The target is a GatB/YqeY domain-containing protein from a Chloroflexota bacterium.

Target sequence: MGLKEQLSIDLKDAMRNKDSVKRTLLRTLMAEVRNAEIDKKSELDDAGIIGVLSKQSQQRKDSAEAFREAGRQDLVDVELGKSR

Starting nanobody, numbered sequentially along the chain: QVQLQESGGGLVQAGGSLRLSCAASGGTDSILVMAWFRQAPGKAREFAAGIIIIGGAADYEDSVKGRFTISRDNAKNTMYLQMNSLKPEDTAVYYCAAMDMERGGEIDDESDYDYWGKGTQVTVSS

Computed backbone of the complex, before any changes:
Amino acid sequence: MGLKEQLSIDLKDAMRNKDSVKRTLLRTLMAEVRNAEIDKKSELDDAGIIGVLSKQSQQRKDSAEAFREAGRQDLVDVELGKSR
Amino acid sequence: QVQLQESGGGLVQAGGSLRLSCAASGGTDSILVMAWFRQAPGKAREFAAGIIIIGGAADYEDSVKGRFTISRDNAKNTMYLQMNSLKPEDTAVYYCAAMDMERGGEIDDESDYDYWGKGTQVTVSS
Repeated sequence: MGLKEQLSIDLKDAMRNKDSVKRTLLRTLMAEVRNAEIDKKSELDDAGIIGVLSKQSQQRKDSAEAFREAGRQDLVDVELGKSR
Repeated sequence: QVQLQESGGGLVQAGGSLRLSCAASGGTDSILVMAWFRQAPGKAREFAAGIIIIGGAADYEDSVKGRFTISRDNAKNTMYLQMNSLKPEDTAVYYCAAMDMERGGEIDDESDYDYWGKGTQVTVSS
């Protein structure tokens, strides 16, 4: 089972179990995978999906650092809580 | 706008099989989930089966699990519901529905689906 299929299963489970935080995170990841596949004009393999996940994780860390520099600790906590 | 068109409904004897199709057109790149809901006479519309478009994970209501199979042809933007071992209680109008990526709601909650077909009648005689 590839990583794309596993993420799909996790999203389905989150949607069934009413886990809104996990559902939102996984929906965002799936949207990024779709956008990357459109840009590449081909399906991503596992390495490509790991690249999307790694980029998204870094974006959350960068956002938390920007909020910390602006003195918004409450937003830092929210942003880091969205990381996988 | 996304448009959904069901086909494949009809009359079948108990124990028989049918395959429903749902063709999607319009802005289909934004679809997160496609699903089948059904409404039996005098009852509320209920979830039957759904499929996550990216990755293909499927979900089923307990009453159809093992008998119904949802699938999708990526190249044709068409979803299918293979219904085997049909029972009289499967008699219903079957609706194709699609959930936009923006929503991301519950897979079995009809209020979280943004686009709906007109429905196709399935009648299972004893």

All structures and binding effects here are computed predictions, not measurements.

For Gly56Thr with Ala58Tyr, both in CDR2, the predicted effect on binding is unfavorable. Thr56 only grazes target Glu5 and Ser8, where glycine grazed Ser8, and Tyr58 stays as marginal to target Lys12 as alanine was. The added bulk buys no firm contact, though that alone doesn't explain the decline. The starting design remains the parent sequence.

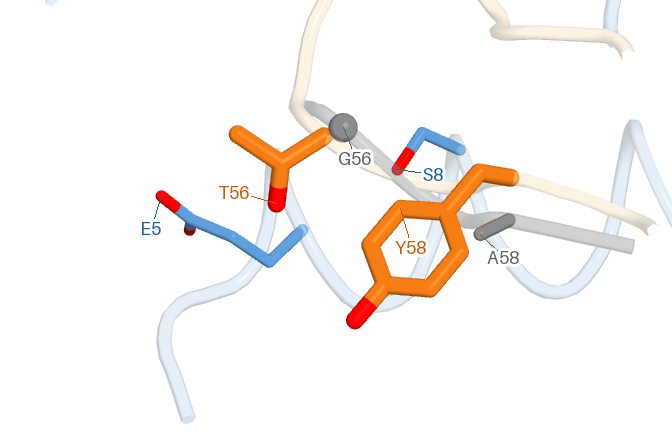
Gly56Thr and Ala58Tyr near target Glu5 and Ser8, with old side chains gray, new ones orange and target residues blue. Throughout, dashed lines are the polar contacts of just the one model drawn; the discussion ignores those that don't recur across predictions.

The expected consequence of Ile52Ala in CDR2 plus Asp108Ser in CDR3 is greatly weakened binding. In the parent sequence, Ile52 rests against target Ser8, Leu11 and Lys12, while Asp108 just brushes target Arg16. The mutant has no reliable pose, so its contacts can't be read. Losing hydrophobic bulk at 52 is the likelier cause, but the replacements aren't tested separately.

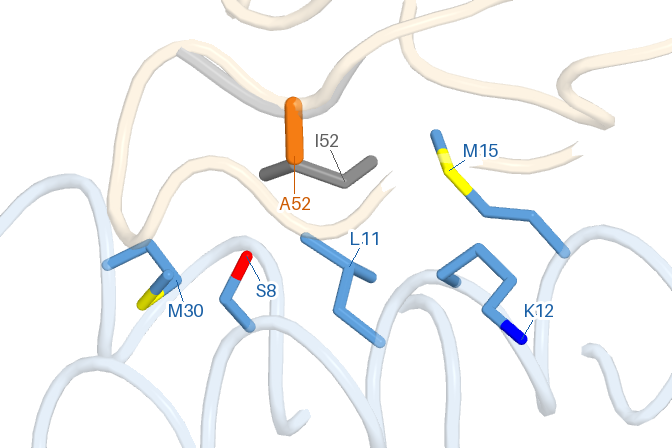
Ile52Ala, laid onto the parent's pose, with target Ser8, Leu11, Lys12, Met15 and Met30.

With Ala58Gln in CDR2 and Glu106Tyr in CDR3, the modelled association seems to improve. Position 58 still hardly reaches target Lys12. Glu106 lay against target Lys18 and formed a salt bridge with Arg23, whereas tyrosine packs against both and adds Met15. An aromatic ring suits methionine and long basic side chains, which may outweigh the lost charge pair and the loss of packing by binder Leu32 on target Arg27 and binder Ile52 on target Leu11. Both replacements enter the parent sequence.

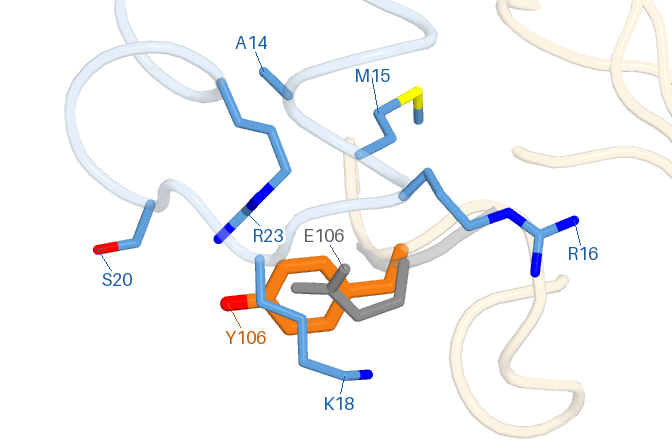
Glu106Tyr among target Met15, Lys18 and Arg23.

Asp100Leu, alone in CDR3, has a favorable predicted effect. Neither side chain makes a lasting contact with the target, and binder Asp29 even loses its salt bridge to target Arg34, so the contacts don't account for the gain. Leucine might help the loop hold its shape. It is carried forward.

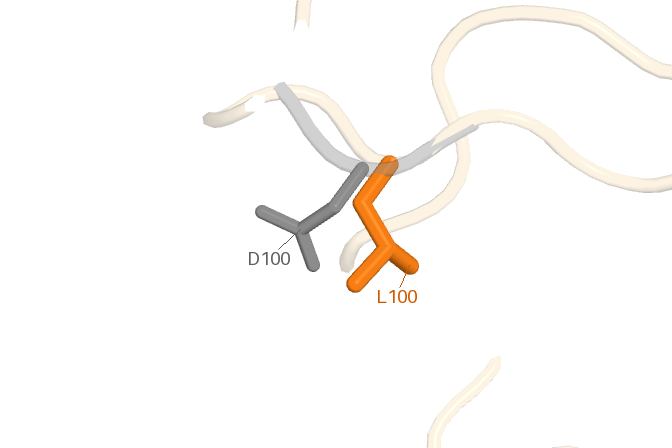
Asp100Leu, with no target residue close enough to draw.

Ile31Glu in CDR1 together with Tyr106Leu is predicted to weaken binding sharply. Glu31 packs and forms a salt bridge with target Arg34, which isoleucine only skimmed, and Leu106 keeps tyrosine's partners, target Met15, Lys18 and Arg23. However, binder Asp29 and Gly56 lose backbone hydrogen bonds to target Arg34 and Ser8, respectively, and binder Met101 leaves target Ala31. The new charge pair apparently can't offset the other changes, and both replacements are dropped.

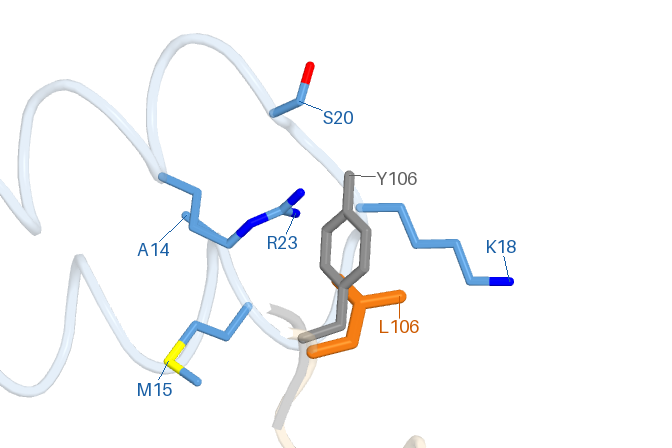
Tyr106Leu beside target Met15, Lys18 and Arg23.

With Ile52Leu and Ile53Gln in CDR2, binding looks better in the prediction. Ile52 in the current parent sequence contacts target Leu11 and Lys12, and leucine extends this to Ser8. Position 53 stays at the fringe of target Arg34. Binder Leu32 also gains packing on target Met15, and binder Ala57 on target Lys12. Leucine's different branching may seat the loop more snugly on the helix, although Gln53 could contribute too. This mutant becomes the parent sequence.

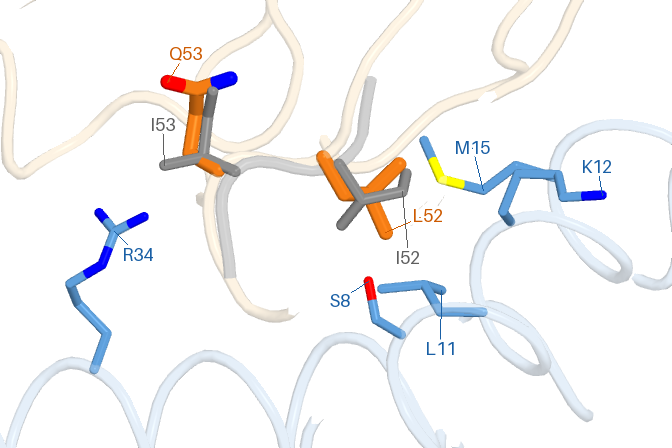
Ile52Leu and Ile53Gln with target Ser8, Leu11, Lys12, Met15 and Arg34.

The computed effect of Asp59Gln in CDR2 is unfavorable. Both residues lie against target Lys12 and Arg16, but glutamine trades the Arg16 salt bridge for a hydrogen bond to Lys12. Binder Glu61 and Asp108 also lose their salt bridges to target Arg16 and Lys18, respectively. Since this is a single replacement, it is good evidence that this basic patch prefers a negative charge at 59. Aspartate stays.

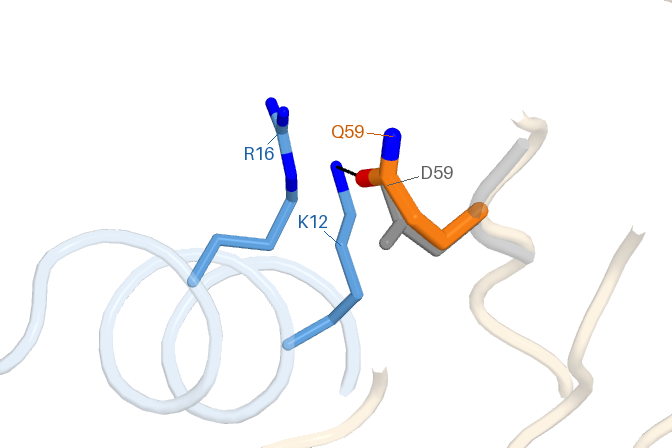
Asp59Gln next to target Lys12 and Arg16.

The predicted consequence of Ala57Pro in CDR2 plus Tyr106Leu is much weaker binding. Proline keeps alanine's packing on target Ser8, Ile9 and Lys12 but loses the backbone hydrogen bond to Ser8, as one might expect of a residue with no amide hydrogen. Binder Leu52 and Ile54 lose contacts with that serine too. Leu106 hardly reaches target Met15 and Arg23 and no longer packs on Lys18. Both loops appear to loosen, and the parent sequence stands.

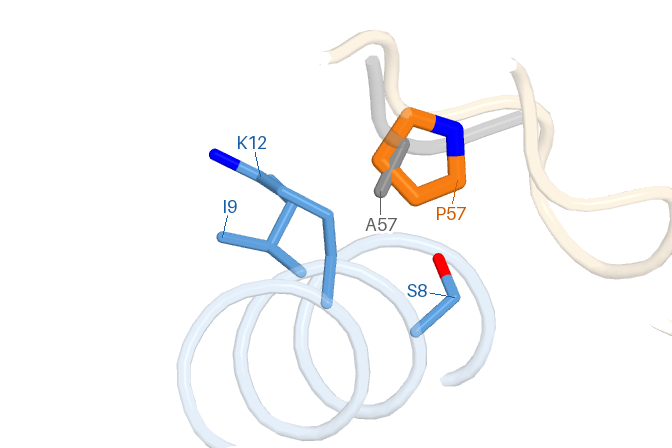
Ala57Pro against target Ser8, Ile9 and Lys12.

With Gly105Glu in CDR3, the modelled association seems to deteriorate. Glycine only brushed target Met15 and Arg23, while glutamate forms a salt bridge with Arg23. But neighboring binder Tyr106 stops packing on those same target residues. A side chain at 105 probably disturbs the ring's placement, at a cost greater than the charge pair's benefit, so glycine is retained.

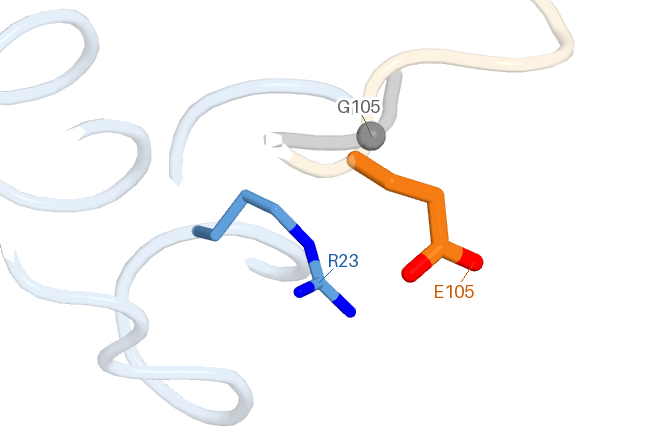
Gly105Glu beside target Arg23.

Ile31Val with Ala57Pro comes out unfavorable for predicted binding. Valine preserves isoleucine's backbone hydrogen bond to target Arg34, though binder Asp29 slips off target Ile38. Proline again keeps its packing while losing the hydrogen bond to target Ser8, and binder Leu52 again leaves that serine. The repeat casts suspicion on proline, even with Tyr106 intact. Neither replacement is kept.

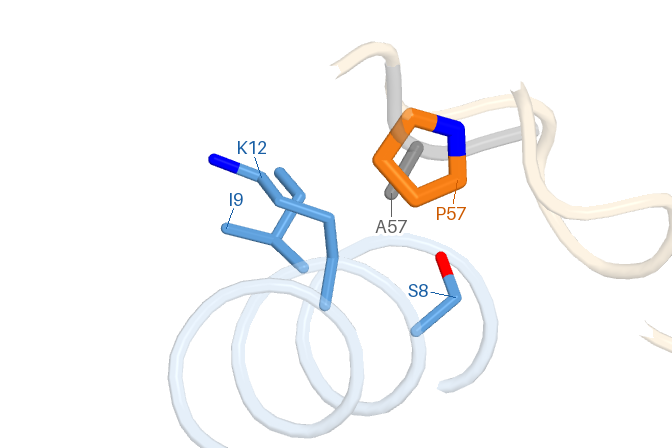
Ala57Pro with target Ser8, Ile9 and Lys12.

For Leu52His plus Ile107Met in CDR3, the expected result is a large loss of binding. Histidine keeps leucine's partners, target Ser8, Leu11 and Lys12, adds Met15 and hydrogen bonds to Ser8. Met107 still packs on target Met15 but lacks isoleucine's backbone-to-backbone hydrogen bond with it and its packing on Arg16. The cause could be a polar ring in a largely hydrophobic spot, a weaker CDR3 anchor, or both. The parent sequence is unchanged.

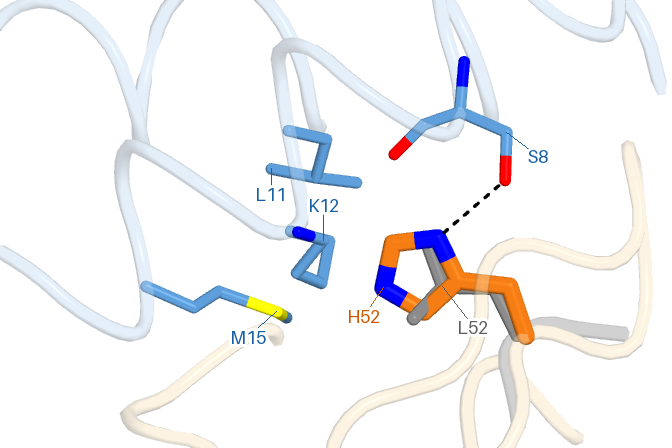
Leu52His among target Ser8, Leu11, Lys12 and Met15.

With Leu32Ser in CDR1 and Tyr106Glu, predicted association deteriorates badly. Leu32 covered target Leu11 and Met15, whereas serine holds no steady contact. Glu106 merely skims target Met15, Lys18 and Arg23, without the salt bridge it made in the starting design. Both replacements strip nonpolar surface from around target Met15, which plausibly explains the size of the drop. Both are discarded.

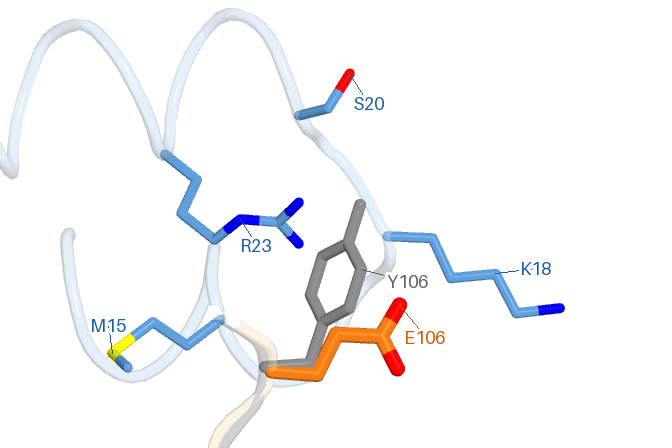
Tyr106Glu near target Met15, Lys18 and Arg23.

Ser30Glu in CDR1 has essentially no predicted effect on binding. Serine only grazed target Arg34, and glutamate finds no stable partner, while binder Asp29 loses its backbone hydrogen bond to that arginine. An acid placed near a basic residue doesn't necessarily pair with it. The parent sequence keeps serine.

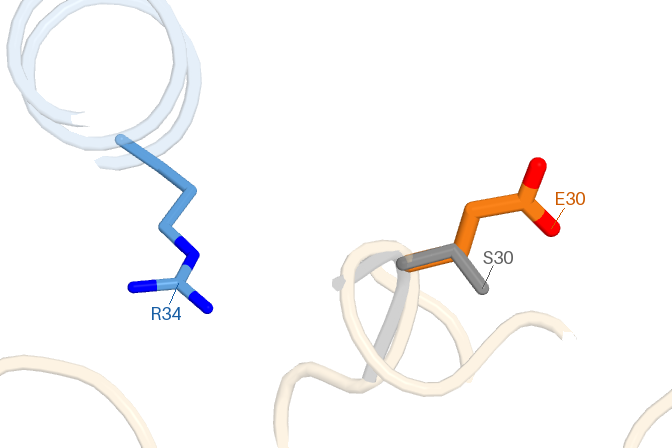
Ser30Glu and target Arg34.

The computed consequence of Asp29Glu in CDR1 plus Gly105Ser is weakened binding. Glu29 reproduces aspartate's backbone hydrogen bond to target Arg34 and its packing on Ile38. Ser105 is as peripheral as glycine, yet binder Tyr106 again comes off target Met15 and Arg23, and binder Ile107 loses its backbone bond to Met15. The resemblance to Gly105Glu suggests that even a small side chain upsets this loop. Neither replacement is adopted.

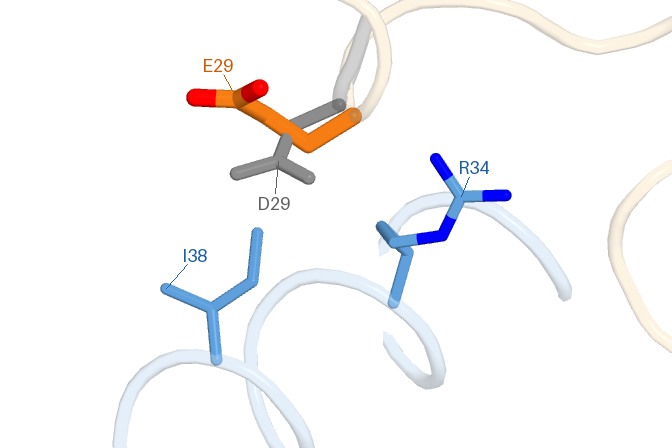
Asp29Glu with target Arg34 and Ile38.

With Ile54Ala in CDR2 and Gly104Phe in CDR3, the modelled association seems far poorer. Alanine keeps the backbone hydrogen bond to target Ser8 but gives up isoleucine's packing on Lys4, Met30 and Arg34. Phe104 lies against target Arg23, Thr24 and Arg27, but loses glycine's backbone bond to Arg23, and binder Ile107 loses its own to target Met15. Lost packing at 54 and a shifted CDR3 may both contribute. The parent sequence stands.

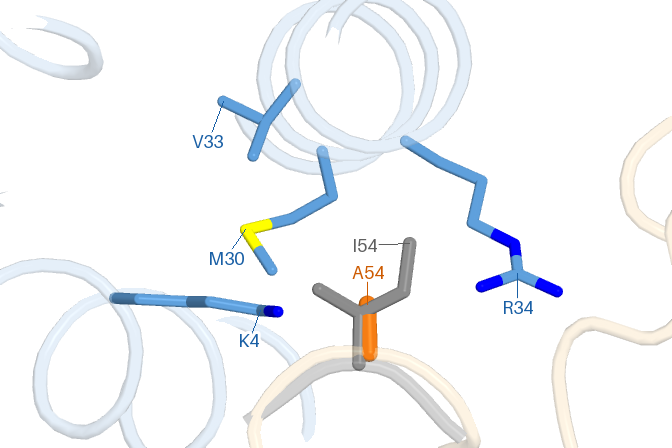
Ile54Ala with target Lys4, Met30, Val33 and Arg34.

For Asp29Gly with Gly104Asn, the predicted effect is unfavorable. Gly29 keeps the backbone bond to target Arg34 but loses the packing on Ile38. Asn104 retains the backbone bond to target Arg23 and adds hydrogen bonds and packing with Arg23, Thr24 and Arg27, while binder Leu32 leaves target Met15. The new polar contacts may not make up for the lost packing, and the mutant is dropped.

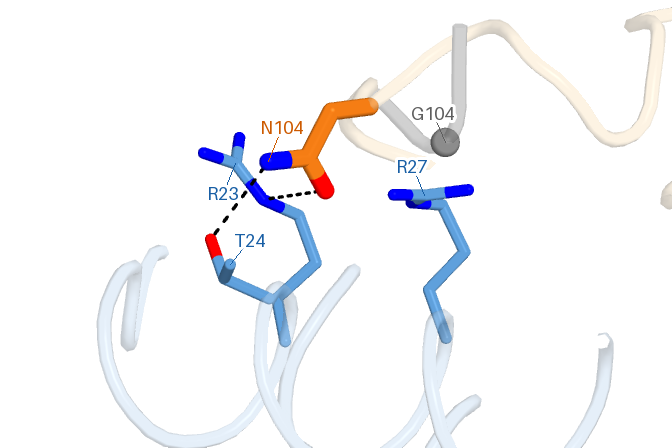
Gly104Asn among target Arg23, Thr24 and Arg27.

The best design overall carries Ile52Leu, Ile53Gln, Ala58Gln, Asp100Leu and Glu106Tyr. It is predicted to bind far better than the starting design, with a confidently modelled interface.

Final sequence: QVQLQESGGGLVQAGGSLRLSCAASGGTDSILVMAWFRQAPGKAREFAAGILQIGGAQDYEDSVKGRFTISRDNAKNTMYLQMNSLKPEDTAVYYCAAMLMERGGYIDDESDYDYWGKGTQVTVSS

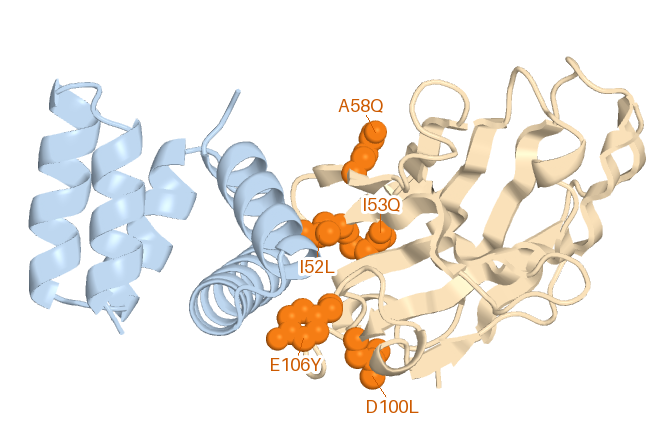
The final complex, with the target pale blue, the binder pale orange and side chains that differ from the start as orange spheres.

For this target, the predictions favor a hydrophobic core around target Leu11 and Met15, supplied by binder Leu32, Val33, Leu52, Met99 and Ile107, with Ile54 reaching target Met30 and Met101 covering target Ala31 and Arg34. They favor tyrosine at binder 106, against target Met15, Lys18 and Arg23, and an acid at 59 facing target Arg16, supported by the salt bridges of binder Glu61 and Asp108. They also favor leucine over aspartate at 100, away from the contact surface.

Backbone contacts appear to matter too, so the predictions favor keeping alanine at binder 57 for target Ser8, and glycine at 104 and 105 beside target Arg23. They argue against proline at 57, small or polar residues in the core, and new salt bridges that displace existing packing. Most of these preferences come from paired replacements, so the firmest are those tested alone, at 59, 100 and 105.